# Designing an antibody against pyrimidine/purine nucleoside phosphorylase

Target, the Synergistales enzyme: MSRTIYTAEGERKTLGVMFPGDYEFGTGDREVMEMVAGRTEVLLPGSDAWQTFGPGDTFGIPADSSFKLRVSELMEYVCSYYRD

Starting antibody Fv: VH: QVQLVQSGAEVKKPGSSVKVSCKASGYTFTNYGIHWVRQAPGQGLEWMGWIYPGNGNTQYNEKFKGRVTITADKSTSTAYMELSSLRSEDTAVYYCARAKMGAFYWGQGTTVTVSS VL: DIQMTQSPSSLSASVGDRVTITCKASQNIDNFLAWYQQKPGKAPKSLISSASKLQSGVPSRFSGSGSGTDFTLTISSLQPEDFATYFCQQYYSFTYTFGQGTKVEIK

Backbone model:
């Protein structure tokens, strides 16, 4: 579940929670995911291996692409969207 | 209740194209990927590609890249797979499937026969 | 691509038998492995995801195990409706691949 917010500067962010499970998403704009809580493995475009992320970590996903997650501990995150 | 209802069987000539539809209902169409998988007679399953309907992003099996186009229409909750430059070896049942939590929920299949 | 190899390619069994089907991945896929059942003329049906997670409505006689490269589907007591072809599938990578299938036939 998630909620979209806009900063005073008009920047779009999504604040969300993901329960444990396997997910796949496509991207439009370039995204930067910031982990607030939980633990997840992520498969990023261009990688042949899953990487583990936890609180305080960030990872980026290119525009017009996709990524996959395996959430192992309930994940809280902030996702920022960028038009380049 | 989740349903994926595909268009009817098609008979095509070599060199032509086929476009198969997959109408989804019973869930939020934009939240889950739609995959396309084919099965030639007496053969196993072959993944062709997928679309994320929320933004239209696609990924294709390299074997089909250049001949396959997967699209989605959010207003009708329908995904499409178009395969061009058909050959006899493209004769197969074509399935759409919704992926959720690592599991596919499959459409009923669409038989495409390519013969001269 | 990650190759998925099933064995045996076919087997004959009687109602009540314990049936074991194996699936081997060409590289580590952790537990990103699903099992499907397909009857002639029908679409595949999801049985198991995450190597061992039984899908809703699937009888408890089906179970899955394994991680890394070696995986097993087990039917503890074969029923008449279980005569079908079974496929494994990896979803570790962005390119999805299936095993070639194992046909379970009546003896």
């Amino acid at each position: 579940m998630s909620r979209t917010i806009y900063t005073a500067e008009g920047e779009r962010k999504t604040l969300g929670v993901m329960f444990p499970g396997d997910y796949e998403f496509g991207t439009g704009d370039r995204e930067v995911m910031e982990m607030v809580a939980g633990r997840t493995e992520v498969l990023l475009p261009g990688s042949d291996a899953w990487q583990t992320f936890g609180p305080g970590d960030t990872f980026g996903i290119p525009a017009d692409s996709s990524f996959k997650l395996r959430v192992s501990e309930l994940m809280e995150y902030v996702c920022s969207y960028y038009r380049d | 209740q989740v349903q994926l209802v595909q268009s009817g069987a098609e008979v095509k000539k070599p060199g032509s194209s086929v476009k198969v539809s997959c109408k989804a209902s019973g869930y939020t169409f934009t939240n889950y990927g739609i995959h396309w998988v084919r099965q030639a007679p007496g053969q196993g399953l072959e993944w062709m590609g997928w679309i994320y309907p929320g933004n239209g992003n696609t990924q294709y099996n390299e074997k089909f890249k250049g001949r396959v186009t997967i699209t989605a229409d959010k207003s009708t909750s329908t995904a499409y797979m178009e395969l061009s430059s058909l050959r006899s070896e493209d004769t197969a049942v074509y399935y759409c499937a919704r992926a959720k939590m690592g599991a596919f929920y499959w459409g009923q299949g669409t038989t495409v026969t390519v013969s001269s | 691509d990650i190759q998925m190899t099933q064995s045996p390619s076919s087997l004959s069994a009687s109602v009540g038998d314990r049936v074991t089907i194996t699936c081997k991945a060409s590289q580590n896929i952790d537990n990103f492995l699903a099992w499907y059942q397909q009857k002639p003329g029908k679409a595949p049906k999801s049985l198991i995801s995450s190597a061992s997670k039984l899908q809703s409505g699937v009888p408890s006689r089906f179970s899955g195990s394994g991680s890394g490269t070696d995986f097993t589907l087990t039917i503890s007591s074969l029923q008449p409706e279980d005569f079908a072809t079974y496929f494994c599938q990896q979803y570790y990578s962005f390119t999805y691949t299936f095993g070639q299938g194992t046909k379970v036939e009546i003896k």

The target site spans strand residues within G21–T27 and D64–R70, plus E41, L43 and nearby loops carrying P45 and W50. Numbering is sequential along each chain, and antibody residues are marked VH or VL. All structures and binding effects here are computed, and only experiments could confirm them.

Each step modifies, and is compared with, the best design so far.

## Step 1: VH Y52W / VL F32R / VL Y96R

Problem: What follows from replacing three aromatics across CDR-H2, L1 and L3?

Solution: Predicted affinity falls sharply, and the complex cannot be modelled reliably. Originally, VH Y52 lies against target F25 and G26, VL F32 against target W50 and R70, and VL Y96 hydrogen-bonds to target E24 and K68. Arginines might repel those basic residues, but no single change can be blamed.

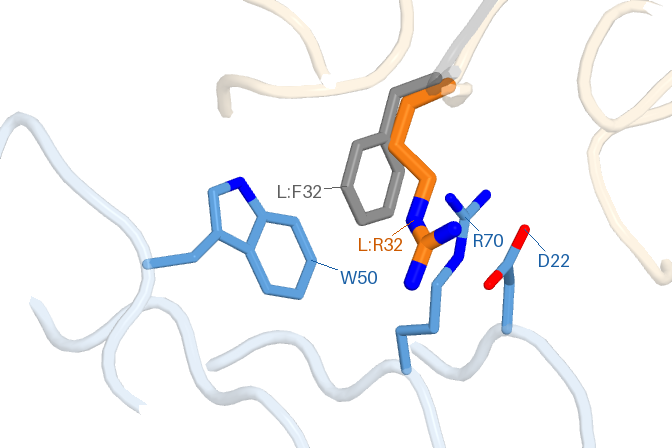
VL F32R, overlaid on the earlier pose near target D22, W50 and R70, with old side chains gray, new ones orange and target residues blue. Here and below, any dashes link polar atoms that lie close in one sampled model; only those that persist from model to model count as bonds in the text.

## Step 2: VL F94Y

Problem: How does an added hydroxyl in CDR-L3 affect binding?

Solution: It brings a large predicted loss, with no dependable pose. VL F94 nestles among target L43, L44, P45, F67 and K68, a mostly nonpolar patch that may not accommodate a hydroxyl.

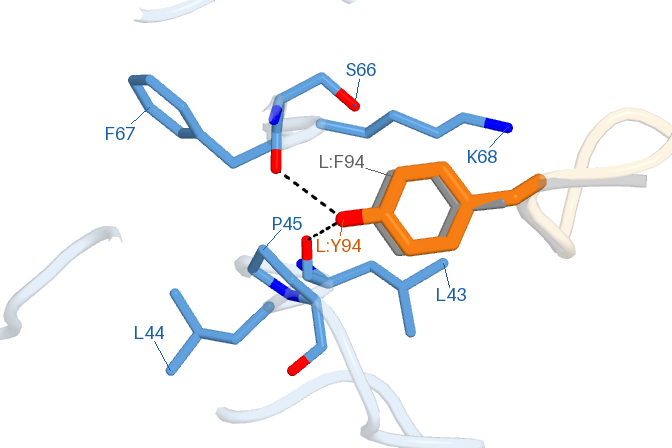
VL F94Y beside target L43, P45, F67 and K68.

## Step 3: VH Y52F

Problem: What happens when this CDR-H2 tyrosine loses its hydroxyl?

Solution: Predicted affinity holds steady. Both rings rest on target F25 and G26, suggesting that the hydroxyl adds little. Tyrosine stays.

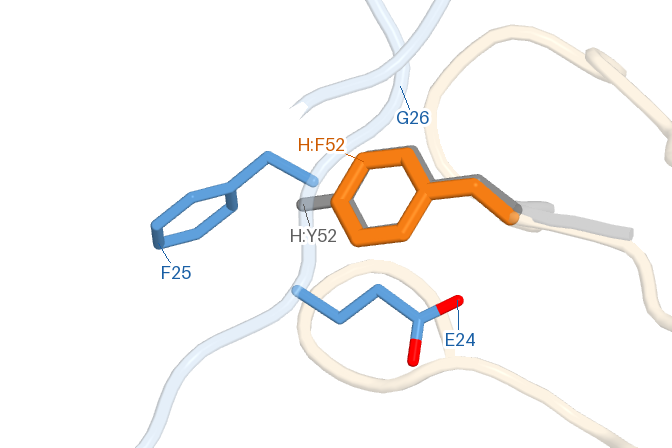
VH Y52F beside target E24, F25 and G26.

## Step 4: VL Y92I

Problem: How does a branched aliphatic side chain fare here in CDR-L3?

Solution: The variant is predicted to bind far more weakly, and its placement is uncertain. VL Y92 contacts target W50 through both packing and a backbone hydrogen bond. Isoleucine probably cannot reproduce the ring's broad surface.

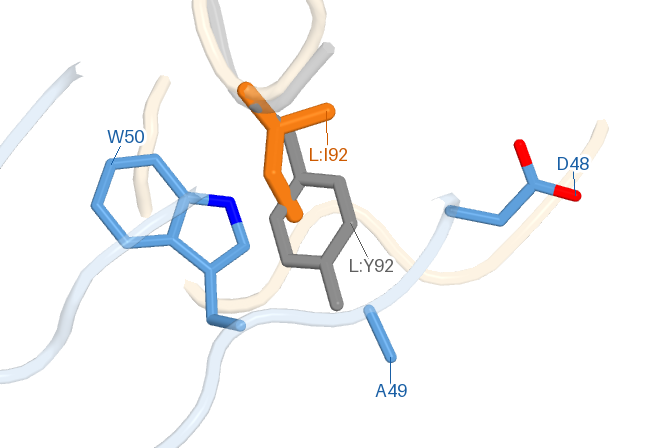
VL Y92I beside target D48, A49 and W50.

## Step 5: VH Y52M

Problem: What does a flexible chain do in place of this CDR-H2 ring?

Solution: Predicted affinity falls. Methionine contacts target E24 and F25, leaving G26. VH N55 and N57 gain hydrogen bonds to the target S65 backbone, but VH H35, N55 and Q59 lose theirs to target E24, G26 and S66, respectively. A flat ring may seat the loop better.

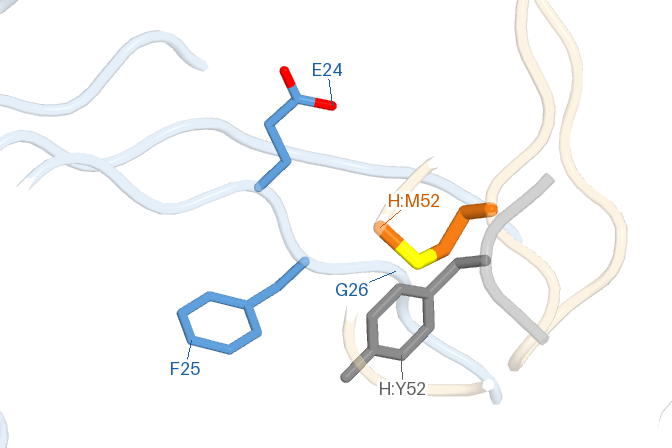
VH Y52M beside target E24, F25 and G26.

## Step 6: VL F32H

Problem: What is the effect of a smaller, polar ring in CDR-L1?

Solution: The predicted loss is large, and no trustworthy pose emerges. Histidine may cover target W50 and R70 less well than phenylalanine does.

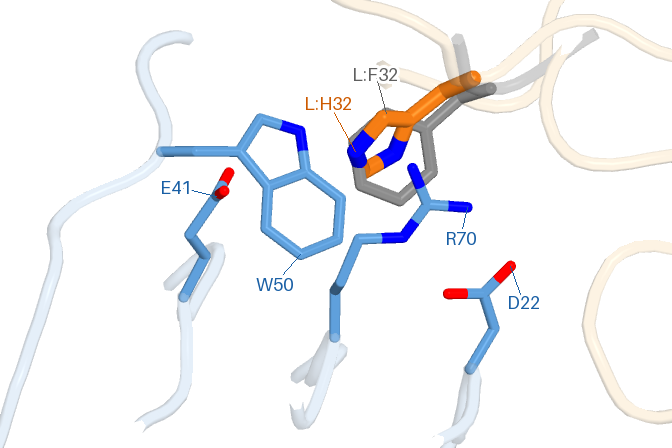
VL F32H beside target D22, E41, W50 and R70.

## Step 7: VL Y91W

Problem: How does a larger aromatic fare at this CDR-L3 position?

Solution: Predicted affinity falls steeply, leaving the binding mode unresolved. VL Y91 hydrogen-bonds to target D22 and, through its backbone, to target K68. Tryptophan may be too bulky for this space.

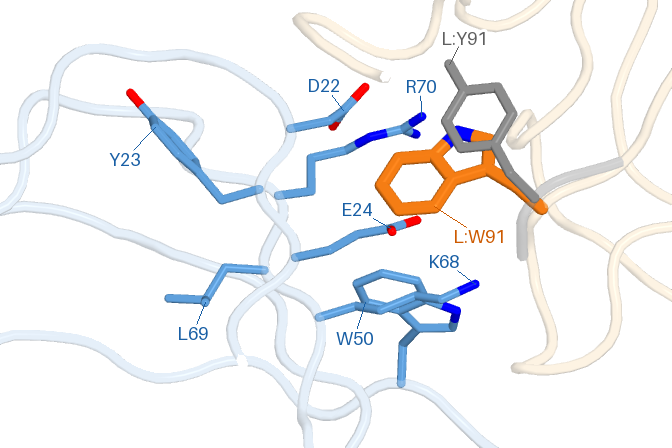
VL Y91W beside target D22, E24, K68 and R70.

## Step 8: VH M101N

Problem: What does a short amide do in CDR-H3?

Solution: It gives a predicted gain and is carried forward. Methionine simply rests on target G21, whereas asparagine hydrogen-bonds to the target D22 backbone through both its side chain and its own backbone. An exposed strand backbone plausibly favors such a polar partner.

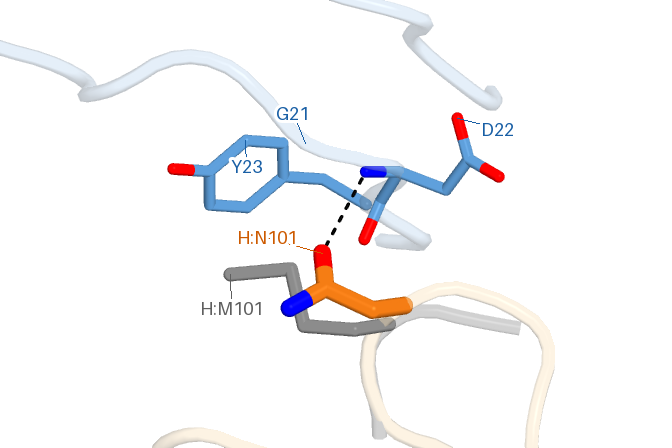
VH M101N beside target G21, D22 and Y23.

## Step 9: VH Y52L / VL F32P / VL F94L

Problem: What happens when three rings in CDR-H2, L1 and L3 become aliphatic?

Solution: The design is predicted to bind much more weakly, with no credible docking. The changes remove aromatic packing at target F25/G26, W50/R70 and the L43 patch together, so their individual costs are unknown.

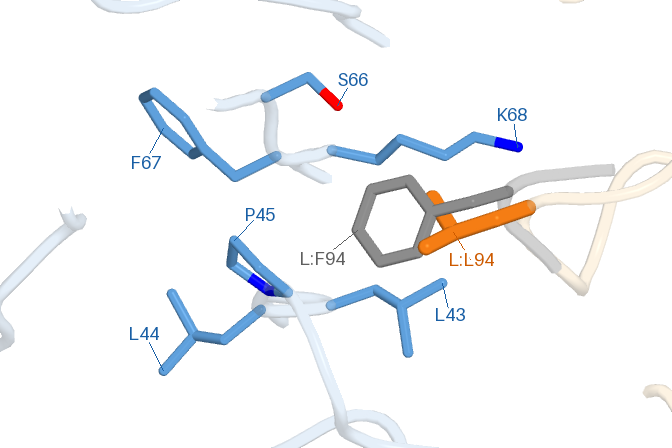
VL F94L beside target L43, P45, F67 and K68.

## Step 10: VH N57S

Problem: How does a shorter polar side chain affect CDR-H2?

Solution: Predicted affinity rises, and serine is kept. Asparagine contacts target G26, D64 and S65 and hydrogen-bonds to the D64 backbone. Serine still touches target G26 but bonds to the S65 backbone, while VH N55 leaves target T27. With less packing, the gain may reflect better hydrogen-bond geometry.

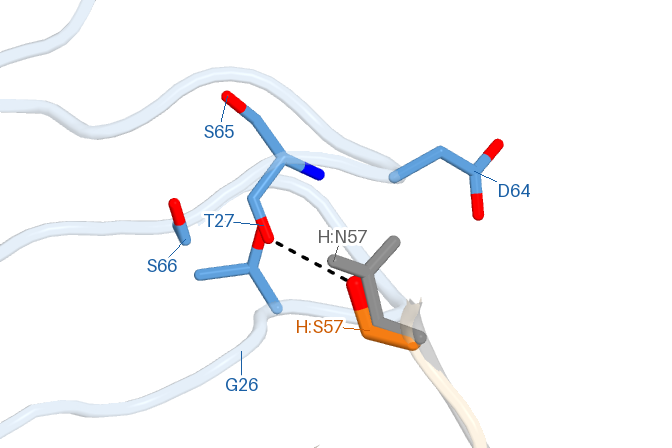
VH N57S beside target G26, T27, D64 and S65.

## Step 11: VL D30E

Problem: What comes of lengthening this CDR-L1 acid?

Solution: Predicted binding is essentially unchanged, so aspartate stays. Either acid sits near target E41, presumably with similar repulsion, though VH N55 regains contact with target T27.

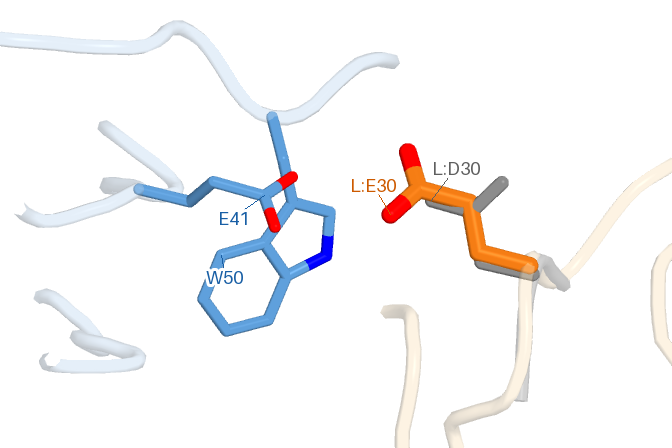
VL D30E beside target E41 and W50.

## Step 12: VH Y52F

Problem: How does this change fare now that VH N101 and S57 are present?

Solution: Predicted affinity again stays level. The ring still covers target F25 and G26, and VH N55 touches target T27 again. Tyrosine is retained.

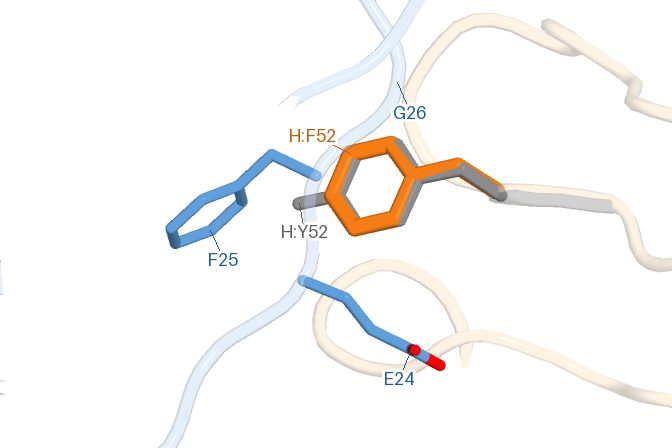
VH Y52F beside target E24, F25 and G26.

## Step 13: VH W50V / VH Y52F / VH N55P

Problem: What follows from making three CDR-H2 changes together?

Solution: The variant is predicted to bind more tightly and becomes the best design so far. VH W50 contacts target E24 and F25, whereas valine only grazes E24. VH F52 extends the ring's contacts to target E24 and S66. VH P55 trades a hydrogen bond to the target G26 backbone for packing on G26 and T27.

VH S57 leaves target G26, touches D64 and bonds to the T27 backbone, while VH Q59 regains its bond to target S66. Removing bulk and stiffening the loop may let it settle better, but the credit belongs to the combination.

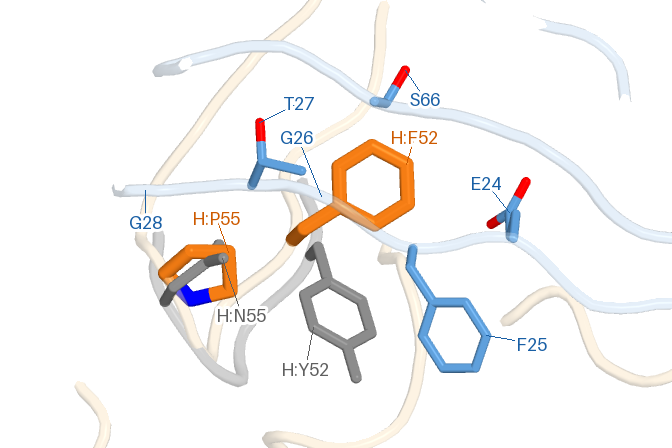
VH Y52F/N55P beside target E24, F25, G26, T27 and S66.

## Step 14: VL F32W

Problem: How does enlarging the CDR-L1 ring affect binding?

Solution: A large predicted loss results. Tryptophan keeps the contacts with target W50 and R70 and adds D22. However, VH N101 loses its backbone-to-backbone bond with target D22, and VL S50 its bond to target R70. The bigger ring probably crowds these neighbors.

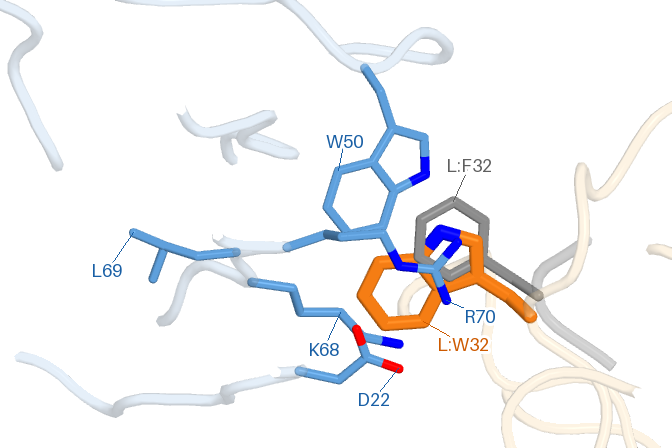
VL F32W beside target D22, W50 and R70.

## Step 15: VL N31S

Problem: What does shortening this polar CDR-L1 residue do?

Solution: There is no clear predicted gain or loss. Serine hydrogen-bonds to target R70 just as asparagine does, and VL Y91 adds packing on target D22. Asparagine stays.

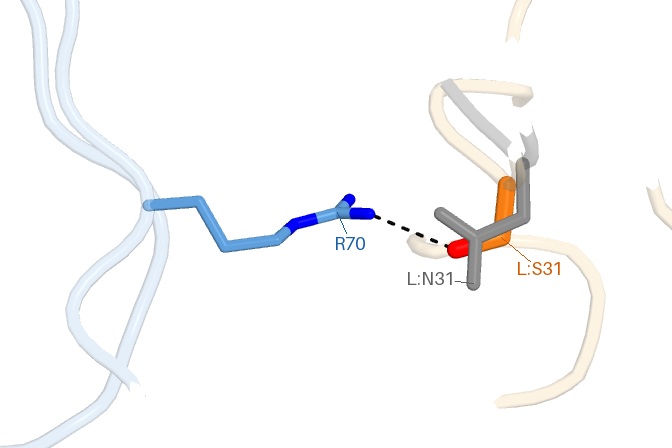
VL N31S beside target R70.

## Step 16: VL Y91F

Problem: What happens when this CDR-L3 tyrosine loses its hydroxyl?

Solution: Predicted affinity is about the same, and tyrosine stays. Phenylalanine keeps the backbone bond to target K68 and lies against target D22 instead of hydrogen-bonding to it. VL S50 picks up a bond to target D22, perhaps compensating.

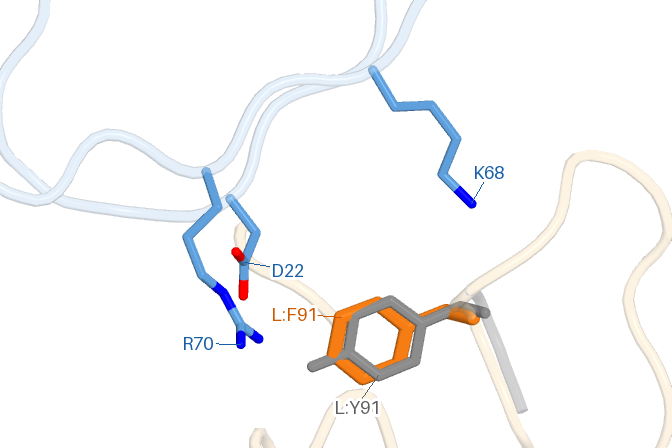
VL Y91F beside target D22, K68 and R70.

## The resulting design

The best design overall comes from step 13 and carries VH W50V/Y52F/N55P/N57S/M101N. Its interface is modelled with confidence, and it is predicted to bind far more tightly than the starting antibody.

Final sequence: VH: QVQLVQSGAEVKKPGSSVKVSCKASGYTFTNYGIHWVRQAPGQGLEWMGVIFPGPGSTQYNEKFKGRVTITADKSTSTAYMELSSLRSEDTAVYYCARAKNGAFYWGQGTTVTVSS VL: DIQMTQSPSSLSASVGDRVTITCKASQNIDNFLAWYQQKPGKAPKSLISSASKLQSGVPSRFSGSGSGTDFTLTISSLQPEDFATYFCQQYYSFTYTFGQGTKVEIK

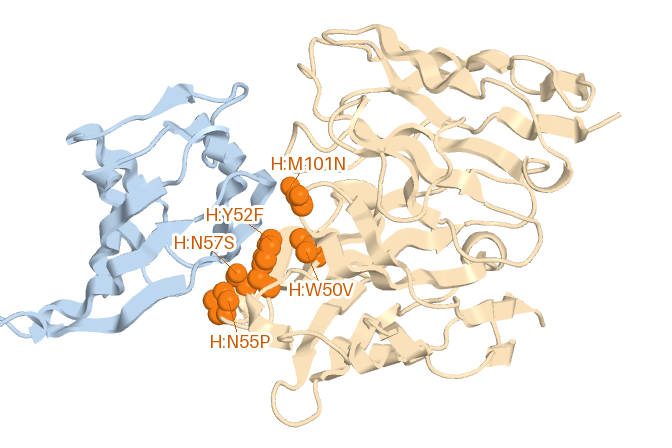
The final complex, with the target pale blue, the antibody pale orange and changed side chains as orange spheres.

## What this target wants

The predictions favor closely fitted VL aromatics: F94 in the patch around target L43 and F67, Y92 on target W50, F32 against target W50 and R70, and tyrosine or phenylalanine at VL 91. Polar anchors persist from VH H35 to target E24, VL Y96 to target E24 and K68, and asparagine or serine at VL 31 to target R70.

In VH, they favor short polar residues facing the target backbone, N101 at target D22 and S57 at target T27 and S65. They also favor a ring at VH 52 over target F25 and G26, best as phenylalanine alongside VH V50 and P55.

They argue against tryptophan at VL 32 or 91, histidine at VL 32, tyrosine at VL 94, isoleucine at VL 92 and methionine at VH 52.